# Side-chain replacements in a minibinder against a Pseudomonadota protein

A tryptophan, followed directly by two aspartates, is the most distinctive residue of this binding site. The target is a Pseudomonadota protein, or possibly one domain of it, annotated as "RNA signal recognition particle 4.5S RNA". The binder is a helical minibinder of 74 residues.

Target sequence: MSYVWGFLVAVPEENKAAYIESAGKSWPLFRDYGATAHWECWEEDVPEGEVTSFPMAVKREPGEKVVFSWVVFPDKATATRCHESFGNDRRWDDLSMPFDGKRMVYGYFDQVFAQTA

Starting binder sequence: DRAYTADLARRLGFESLEDFKRAVESPYPREIFEEAARRLGISAEDVEELVRFANRYNRMRITQGEAYAREIFG

In silico complex, binder last:
Amino acid sequence: MSYVWGFLVAVPEENKAAYIESAGKSWPLFRDYGATAHWECWEEDVPEGEVTSFPMAVKREPGEKVVFSWVVFPDKATATRCHESFGNDRRWDDLSMPFDGKRMVYGYFDQVFAQTA
Amino acid sequence: DRAYTADLARRLGFESLEDFKRAVESPYPREIFEEAARRLGISAEDVEELVRFANRYNRMRITQGEAYAREIFG
Repeated sequence: MSYVWGFLVAVPEENKAAYIESAGKSWPLFRDYGATAHWECWEEDVPEGEVTSFPMAVKREPGEKVVFSWVVFPDKATATRCHESFGNDRRWDDLSMPFDGKRMVYGYFDQVFAQTA
Repeated sequence: DRAYTADLARRLGFESLEDFKRAVESPYPREIFEEAARRLGISAEDVEELVRFANRYNRMRITQGEAYAREIFG
């Protein structure tokens, strides 16, 4: 059963290219640590909401877009080793974070259902 | 550590540690450090190390929270 690191960020629209470049540079690192998939999804048509919403969750500001993303691992132990490398593998230091990290929302999830066509 | 960070902020011409923290936490640390470097004659190599510092800080801040920020900036 797969294990998913999911996150939301609010990214200044002018930083879209820098965000994609950083995501691209991160994939070989994630793959080296056993990740099997990485998705980055840029806001296209996201409701503002009344009680809650993607924009509310990240406190999106004018000029920003929500990015909905996840990295898939085969199990929790693999994801944990990757997470632990953030402090001791210096290759992560080359990845820019062209957004306000304080507003990033993240967590780890068991993949309880998956189908692909 | 705090002492190293405070000294770095002073040498980069930031008026306070809080101003330096704001620069590090911004979406644009490279641009901010490059502007400071032009004003103070800081090398391109030193700017790259500052950018790597910001990248590491922002990554570790996400996973370790405010406790990490306090350890680095006070």

All structures and effects on binding described here are computed predictions, not laboratory measurements.

At the start, binder helix 4 lies against the target between His83 and Tyr106, while a binder loop reaches target Pro12, Glu14 and Asn15. Each variant is made from the best design so far, called the parent sequence, and is compared with it.

## 1. Arg52Tyr/Arg59Lys/Arg61Met

The predicted effect of Arg52Tyr/Arg59Lys/Arg61Met on affinity is strongly detrimental. In the parent's helix 4, Arg52 forms a salt bridge with target Asp94, and Arg61 rests against target Lys102. Binder Arg59 pairs with target Asp93 and hydrogen-bonds to the backbone of Phe86 and Trp92. The variant cannot be placed reliably on the target. Losing arginines beside the aspartates is a plausible cause, though no replacement is isolated. The parent stays.

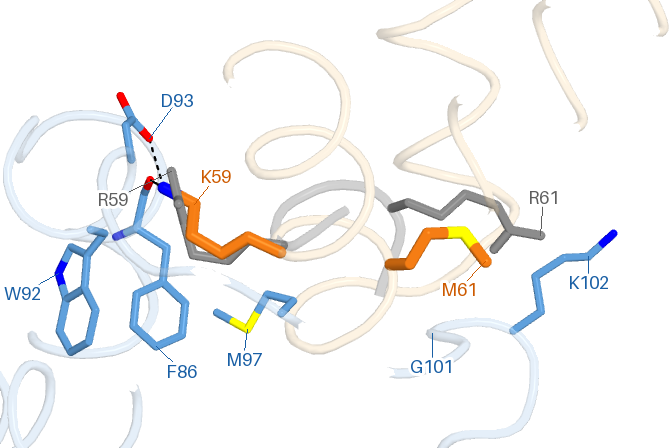
Arg59Lys and Arg61Met near target Phe86, Trp92, Asp93 and Lys102, with old side chains gray, new ones orange and target residues blue. Throughout, dashed lines are the polar contacts of just the one model drawn; the text follows the consensus of the predictions, so the two can differ.

## 2. Ala69Phe

With Ala69Phe, predicted binding comes out weaker than for the parent sequence. Neither side chain makes a lasting target contact from this position in helix 5. Elsewhere, binder Asn55 loses its hydrogen bond to the backbone of target Leu95, but the contacts do not show how phenylalanine would cause that. Alanine is retained.

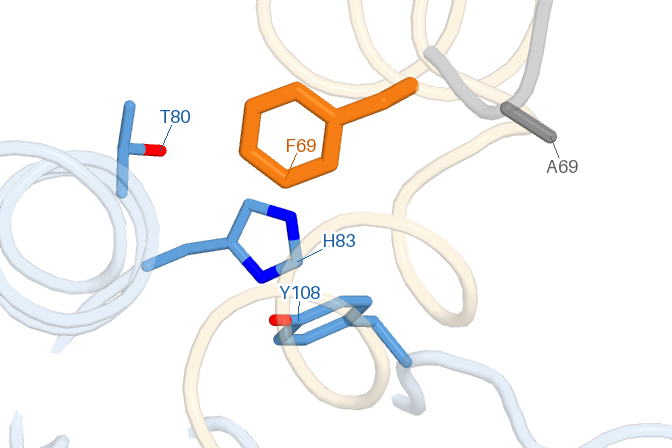
Ala69Phe near target Thr80, His83 and Tyr108, with the old binder laid onto the new pose.

## 3. Arg56Ala/Ile62Val/Thr63Ser

In the Arg56Ala/Ile62Val/Thr63Ser variant, modelled recognition of the target is about equal to the parent's. All three helix 4 side chains shrink. Ala56 gives up a hydrogen bond to the backbone of target Gly87, Val62 loses target Met97 and a backbone hydrogen bond to Tyr106, and Ser63 leaves target Phe86 and only grazes His83. These contacts appear dispensable here, unless opposing effects cancel. The parent is unchanged.

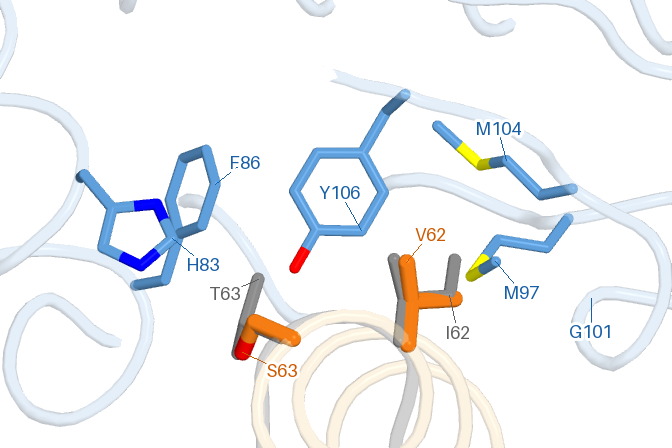
Ile62Val and Thr63Ser among target His83, Phe86, Met97, Met104 and Tyr106.

## 4. Tyr28His/Arg59Trp

The replacement set Tyr28His/Arg59Trp is predicted to underperform the parent sequence by a wide margin. In the parent, loop residue Tyr28 hydrogen-bonds to target Glu14 and leans on Asn15. The variant has no dependable pose to compare. Tryptophan cannot supply the charge or multiple hydrogen bonds of binder Arg59, which may explain the result, although the shorter His28 could contribute. Neither is kept.

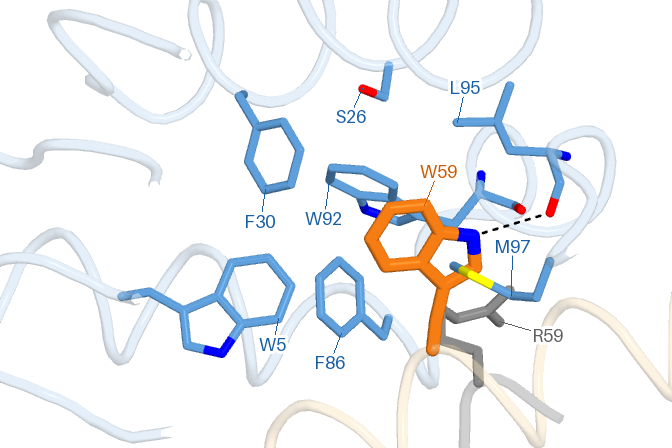
Arg59Trp with target Trp5, Phe30, Phe86, Trp92 and Met97.

## 5. Arg52His/Asn55Thr/Ile62Leu

Variant Arg52His/Asn55Thr/Ile62Leu gives a large loss in predicted affinity. In helix 4 of the parent, Asn55 hydrogen-bonds to the backbone of target Asp93 and Leu95. Threonine lacks its amide, a mostly neutral His52 is a poor salt-bridge partner for target Asp94, and Leu62 shifts a branch point beside target Met104. Any of these could matter, since the variant's placement is uncertain. The parent stands.

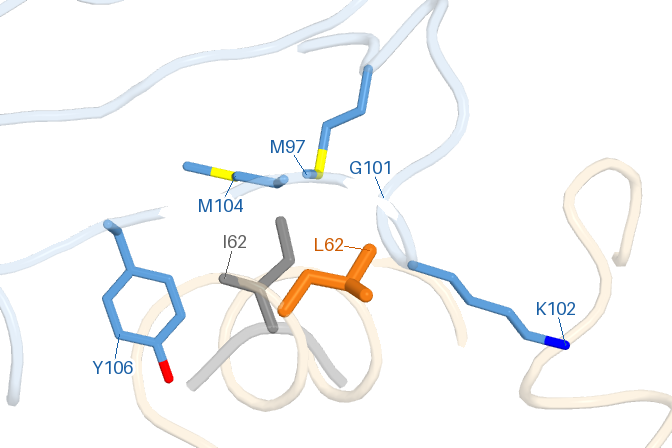
Ile62Leu beside target Met97, Gly101, Met104 and Tyr106.

## 6. Pro27Leu

Essentially no effect on affinity is expected from Pro27Leu. The binder's loop proline sits against target Pro12, Pro98 and Phe99, whereas leucine touches only Phe99. Binder Arg61 also comes close to the like charge of target Lys102. A nonpolar contact with Phe99 may be enough at this position, but leucine offers no advantage and is not adopted.

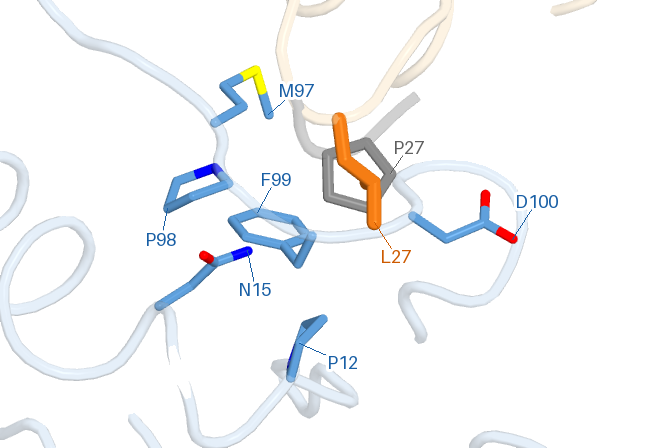
Pro27Leu near target Pro12, Asn15, Pro98 and Phe99.

## 7. Pro29Tyr/Ile62Met

With Pro29Tyr/Ile62Met, computed binding comes out stronger than for the parent sequence. Pro29 in helix 3 has no steady partner, while tyrosine reaches the backbone of target Met97 with a hydrogen bond. Met62 lies against target Phe86 and Met104, giving up isoleucine's contacts with Met97, Gly101 and Tyr106.

The binder loop adjusts too: Pro27 gains a backbone hydrogen bond to target Asn15 and trades Pro98 for Asp100, and Tyr28 meets target Pro12. Binder Asn55 loses its bond to target Leu95. A better-seated loop may explain the gain, but the two replacements cannot be separated. Both enter the parent sequence.

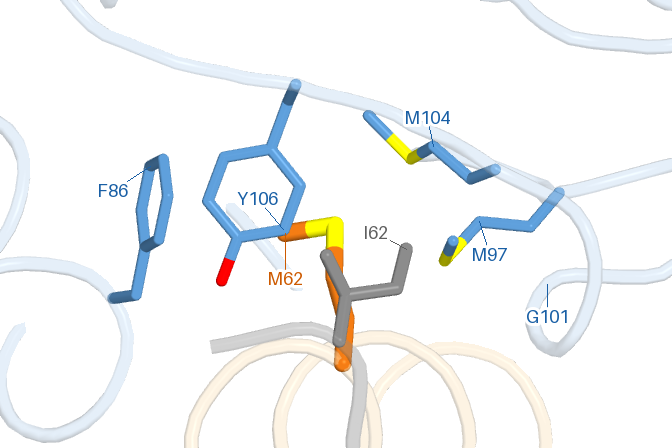
Ile62Met among target Phe86, Met97, Met104 and Tyr106.

## 8. Arg52Asn/Asn55Val/Thr63Trp

In the Arg52Asn/Asn55Val/Thr63Trp variant, predicted recognition of the target is far poorer than in the parent. No trustworthy pose emerges. Asn52 lacks the charge that pairs with target Asp93 and Asp94, the Val55 side chain cannot hydrogen-bond to the target backbone, and Trp63 adds bulk where threonine meets target Phe86. Lost polar contacts and crowding are both possible causes. The set is dropped.

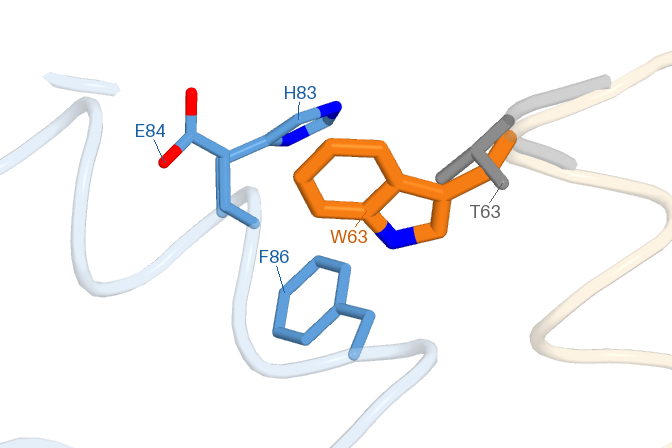
Thr63Trp near target His83, Glu84 and Phe86, with the variant laid onto the earlier design's pose.

## 9. Tyr29Pro/Met60Leu/Met62Ile

The set Tyr29Pro/Met60Leu/Met62Ile falls far below the parent sequence in predicted standing. It amounts to the starting binder with Leu60 in helix 4. The hydrogen bond from position 29 to target Met97 disappears, as do those from binder Pro27 to target Asn15 and binder Arg56 to target Gly87. Leu60 only brushes target Phe86 and Gly87, where methionine was well seated. Ile62 regains its old contacts, apparently without making up the difference. The parent stays.

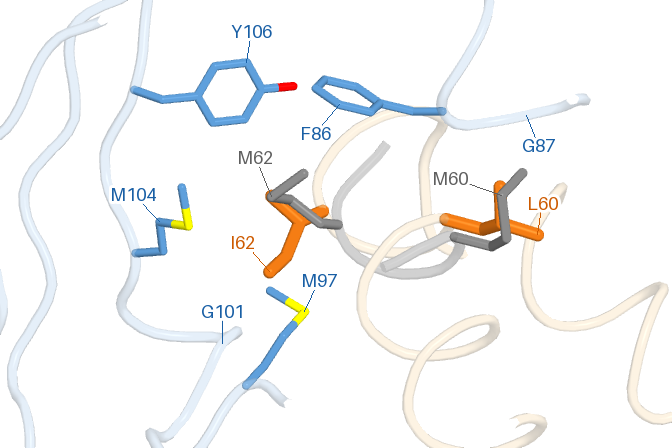
Met62Ile and Met60Leu with target Phe86, Gly87, Met104 and Tyr106.

## 10. Ala69Glu

Variant Ala69Glu yields a gain in predicted affinity. Alanine has no steady contact, but glutamate reaches from helix 5 to form a salt bridge with target Lys102. Since phenylalanine at this position fared worse than alanine, the benefit probably comes from complementary charge and not from size. Glu69 is carried forward.

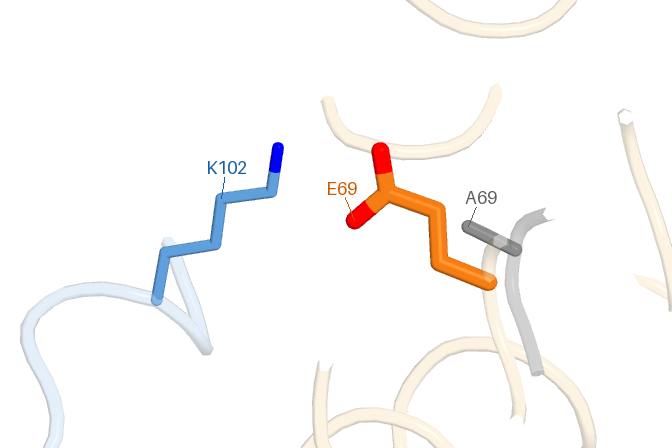
Ala69Glu and target Lys102.

## 11. Arg61Asp/Met62Tyr

The computed effect of Arg61Asp/Met62Tyr on affinity is severely detrimental. Binder Arg61 lies against target Lys102 despite their like charges, and Met62 now contacts target Trp5, Met104 and Tyr106. An acid might seem suited to the lysine, but aspartate is short and poor at supporting a helix, while a rigid tyrosine may not fit where methionine bends. Without a reliable pose, these remain conjectures. Neither replacement is kept.

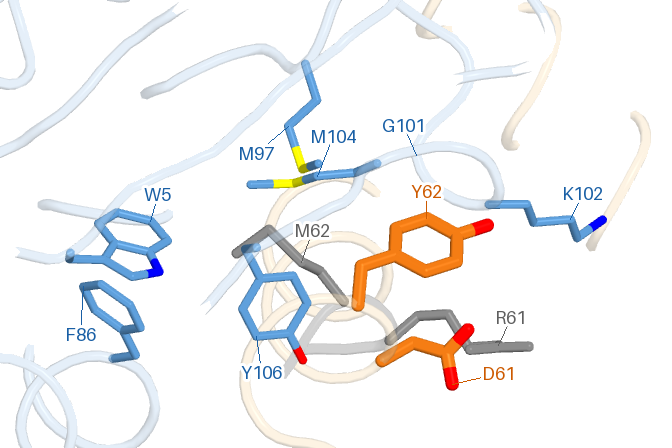
Met62Tyr and Arg61Asp near target Trp5, Lys102, Met104 and Tyr106.

## 12. Arg52Tyr/Arg56Lys/Arg59Met

With Arg52Tyr/Arg56Lys/Arg59Met, modelled binding comes out much weaker than for the parent sequence. All three binder arginines form salt bridges with target Asp93 in the parent, and none of the new residues does. Tyr52 hydrogen-bonds to target Asp94, Lys56 simply rests on target Asp93, and Met59 touches target Phe86 and Met97 without arginine's backbone bonds. Packing seems a poor substitute for this charged network, and the parent is retained.

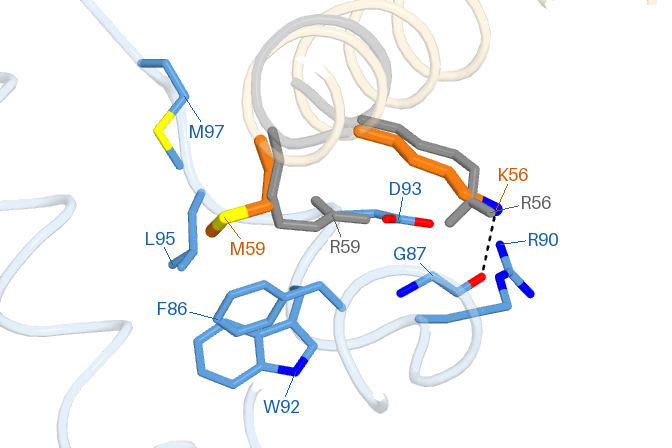
Arg59Met and Arg56Lys with target Phe86, Arg90, Trp92, Asp93 and Met97.

## 13. Leu50Ile/Thr63Ile/Glu66Pro

In the Leu50Ile/Thr63Ile/Glu66Pro variant, predicted recognition of the target is improved over the parent. Ile63 meets target His83 and Phe86 just as threonine does, and its more hydrophobic surface may suit those rings. Binder positions 50 in helix 4 and 66 in helix 5 have no lasting target contact before or after, and Met62 loses a backbone hydrogen bond to target Tyr106. The contacts do not clearly explain the gain. All three replacements are carried forward.

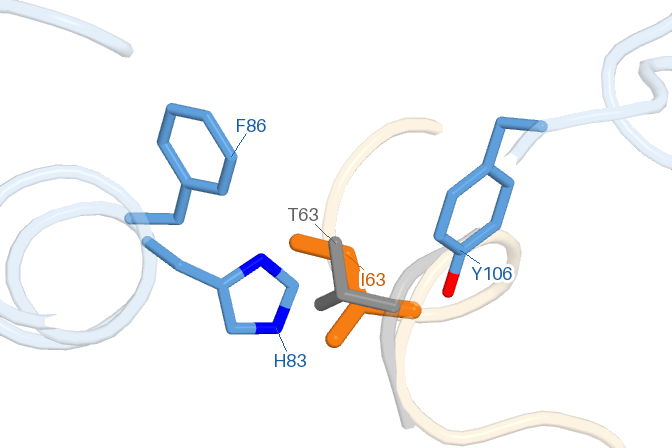
Thr63Ile beside target His83, Phe86 and Tyr106.

## 14. Arg56Asp/Met62Ile

The pair Arg56Asp/Met62Ile is computed to underperform the parent sequence badly. Binder Arg56 bonds to the backbone of target Gly87 and pairs with Asp93, while the variant finds no convincing position. Alanine at 56 was tolerated in variant 3, so repulsion from target Asp93 is a likelier cause than the mere absence of arginine. The return to Ile62 may also cost something. The parent stands.

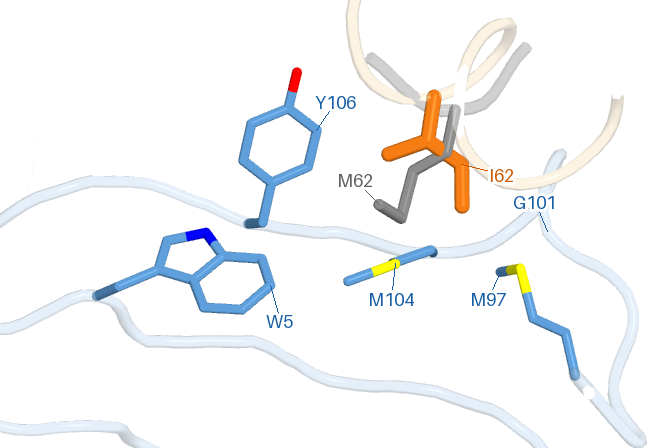
Met62Ile among target Trp5, Met97, Met104 and Tyr106.

## 15. Arg59Tyr/Ile63Tyr

Variant Arg59Tyr/Ile63Tyr shows a steep loss in predicted affinity. Tyr59 still lies against target Phe86 and Trp92 and adds Met97, but it makes neither the backbone hydrogen bonds nor the salt bridge to target Asp93. Tyr63 keeps isoleucine's partners, and binder Glu69 parts from target Lys102. With packing preserved, the missing polar contacts are the probable cause. Both replacements are discarded.

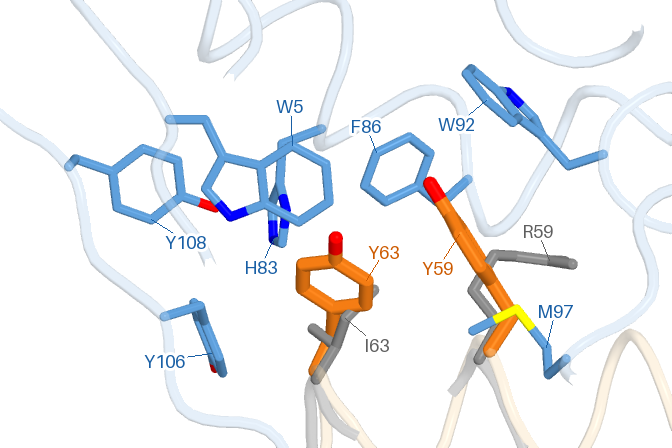
Arg59Tyr and Ile63Tyr with target His83, Phe86, Trp92 and Met97.

## 16. Arg59Asn

The expected effect of Arg59Asn on affinity is strongly detrimental. The short, neutral asparagine only skims target Phe86, Trp92 and Met97, losing arginine's backbone bonds and its salt bridge to Asp93. Binder Met62 regains its backbone bond to target Tyr106, which does not compensate. As a lone replacement, this isolates the importance of binder Arg59, which stays.

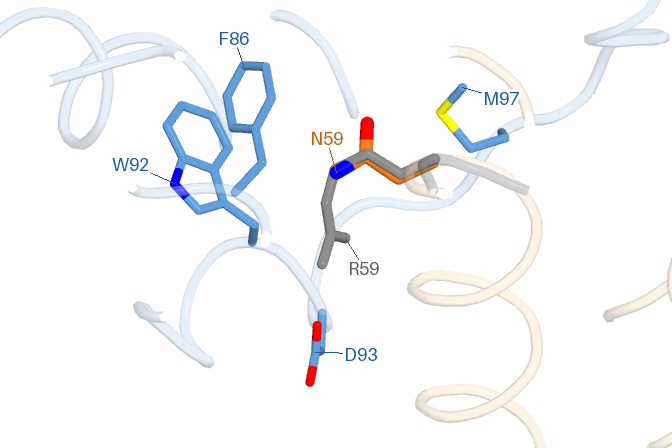
Arg59Asn near target Phe86, Trp92, Asp93 and Met97.

## 17. Arg59Lys/Met60Tyr

With Arg59Lys/Met60Tyr, predicted binding comes out far weaker than for the parent sequence. Lys59 preserves the salt bridge to target Asp93 and the packing against Phe86 and Trp92, but loses the hydrogen bonds to their backbone. Tyr60 adds contact with target Phe86 and a bond to the backbone of Gly87. Charge alone thus seems insufficient at 59, where arginine's flat guanidinium group can donate hydrogen bonds in several directions. A penalty from Tyr60 cannot be excluded, and neither is adopted.

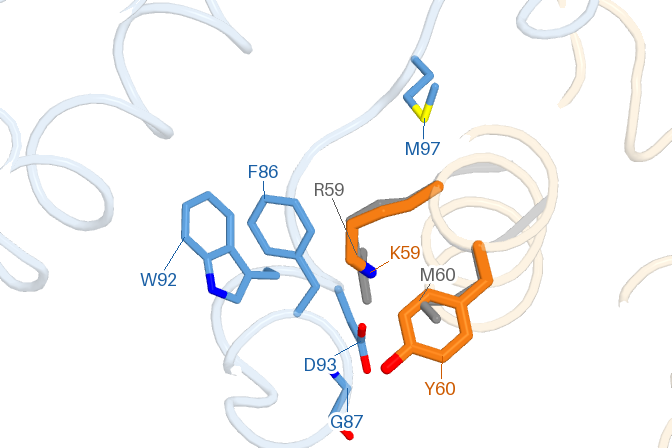
Arg59Lys and Met60Tyr with target Phe86, Gly87, Trp92 and Asp93.

## 18. Pro27Leu/Tyr29Phe/Arg61Glu

In the Pro27Leu/Tyr29Phe/Arg61Glu variant, modelled recognition of the target is poorer than in the parent. Glu61 turns a like-charge approach to target Lys102 into a salt bridge. However, Phe29 lacks the hydroxyl and lets go of target Met97, Leu27 keeps only target Phe99, and Tyr28 loses its packing against target Pro12 and Glu14. Loosening this region appears to outweigh the new ion pair. The parent is kept.

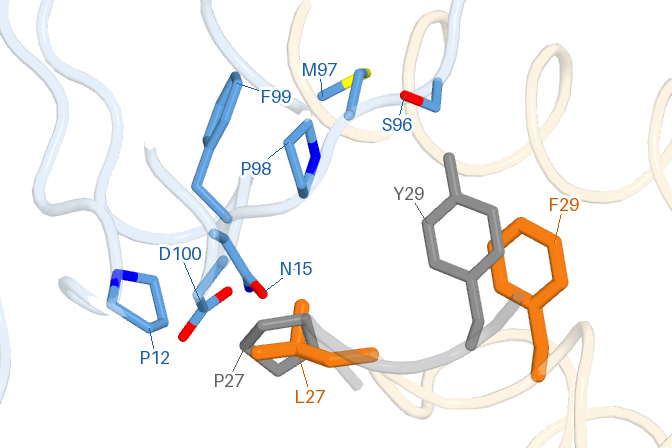
Pro27Leu and Tyr29Phe near target Pro12, Asn15, Met97 and Phe99.

## The resulting design

The best design is variant 13, which carries Pro29Tyr/Leu50Ile/Ile62Met/Thr63Ile/Glu66Pro/Ala69Glu. It is predicted to bind far better than the starting binder, and its interface is modelled with confidence.

Final binder sequence: DRAYTADLARRLGFESLEDFKRAVESPYYREIFEEAARRLGISAEDVEEIVRFANRYNRMRMIQGPAYEREIFG

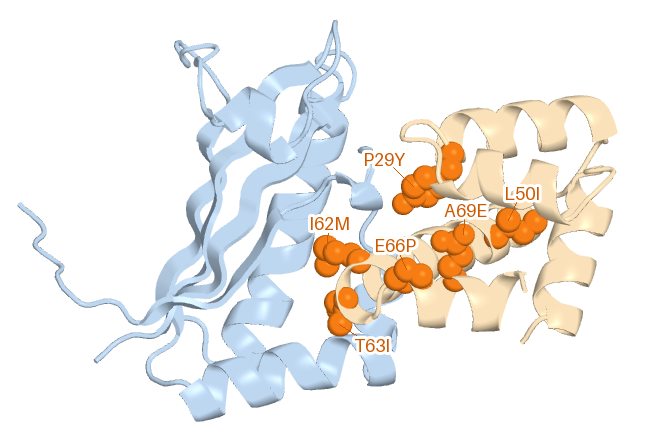
The whole final complex, with the target pale blue, the binder pale orange and side chains that differ from the start as orange spheres.

## What this target wants from a binder

Above all, the predictions favor arginine at binder position 59, where one side chain packs against target Phe86 and Trp92, bonds to their backbone and pairs with Asp93. They also favor keeping Arg52 and Asn55 beside the target's aspartates, although these were only changed in combination. Position 56 appears more forgiving.

Around this polar center, the favored binder has a flexible Met62 against target Met104 and Tyr106, and Ile63 against target His83 and Phe86. Its Tyr29 bonds to the backbone of target Met97, next to the binder's Pro27 and Tyr28 loop. These preferences come from grouped replacements, whereas the benefit of Glu69 facing target Lys102 is seen on its own.

The predictions argue against a phenylalanine at 69 and, less directly, against aspartate at 56 or 61 and tyrosine at 62. Most consistently, they disfavor trading Arg59 for an aromatic, nonpolar or short polar side chain, or even for lysine.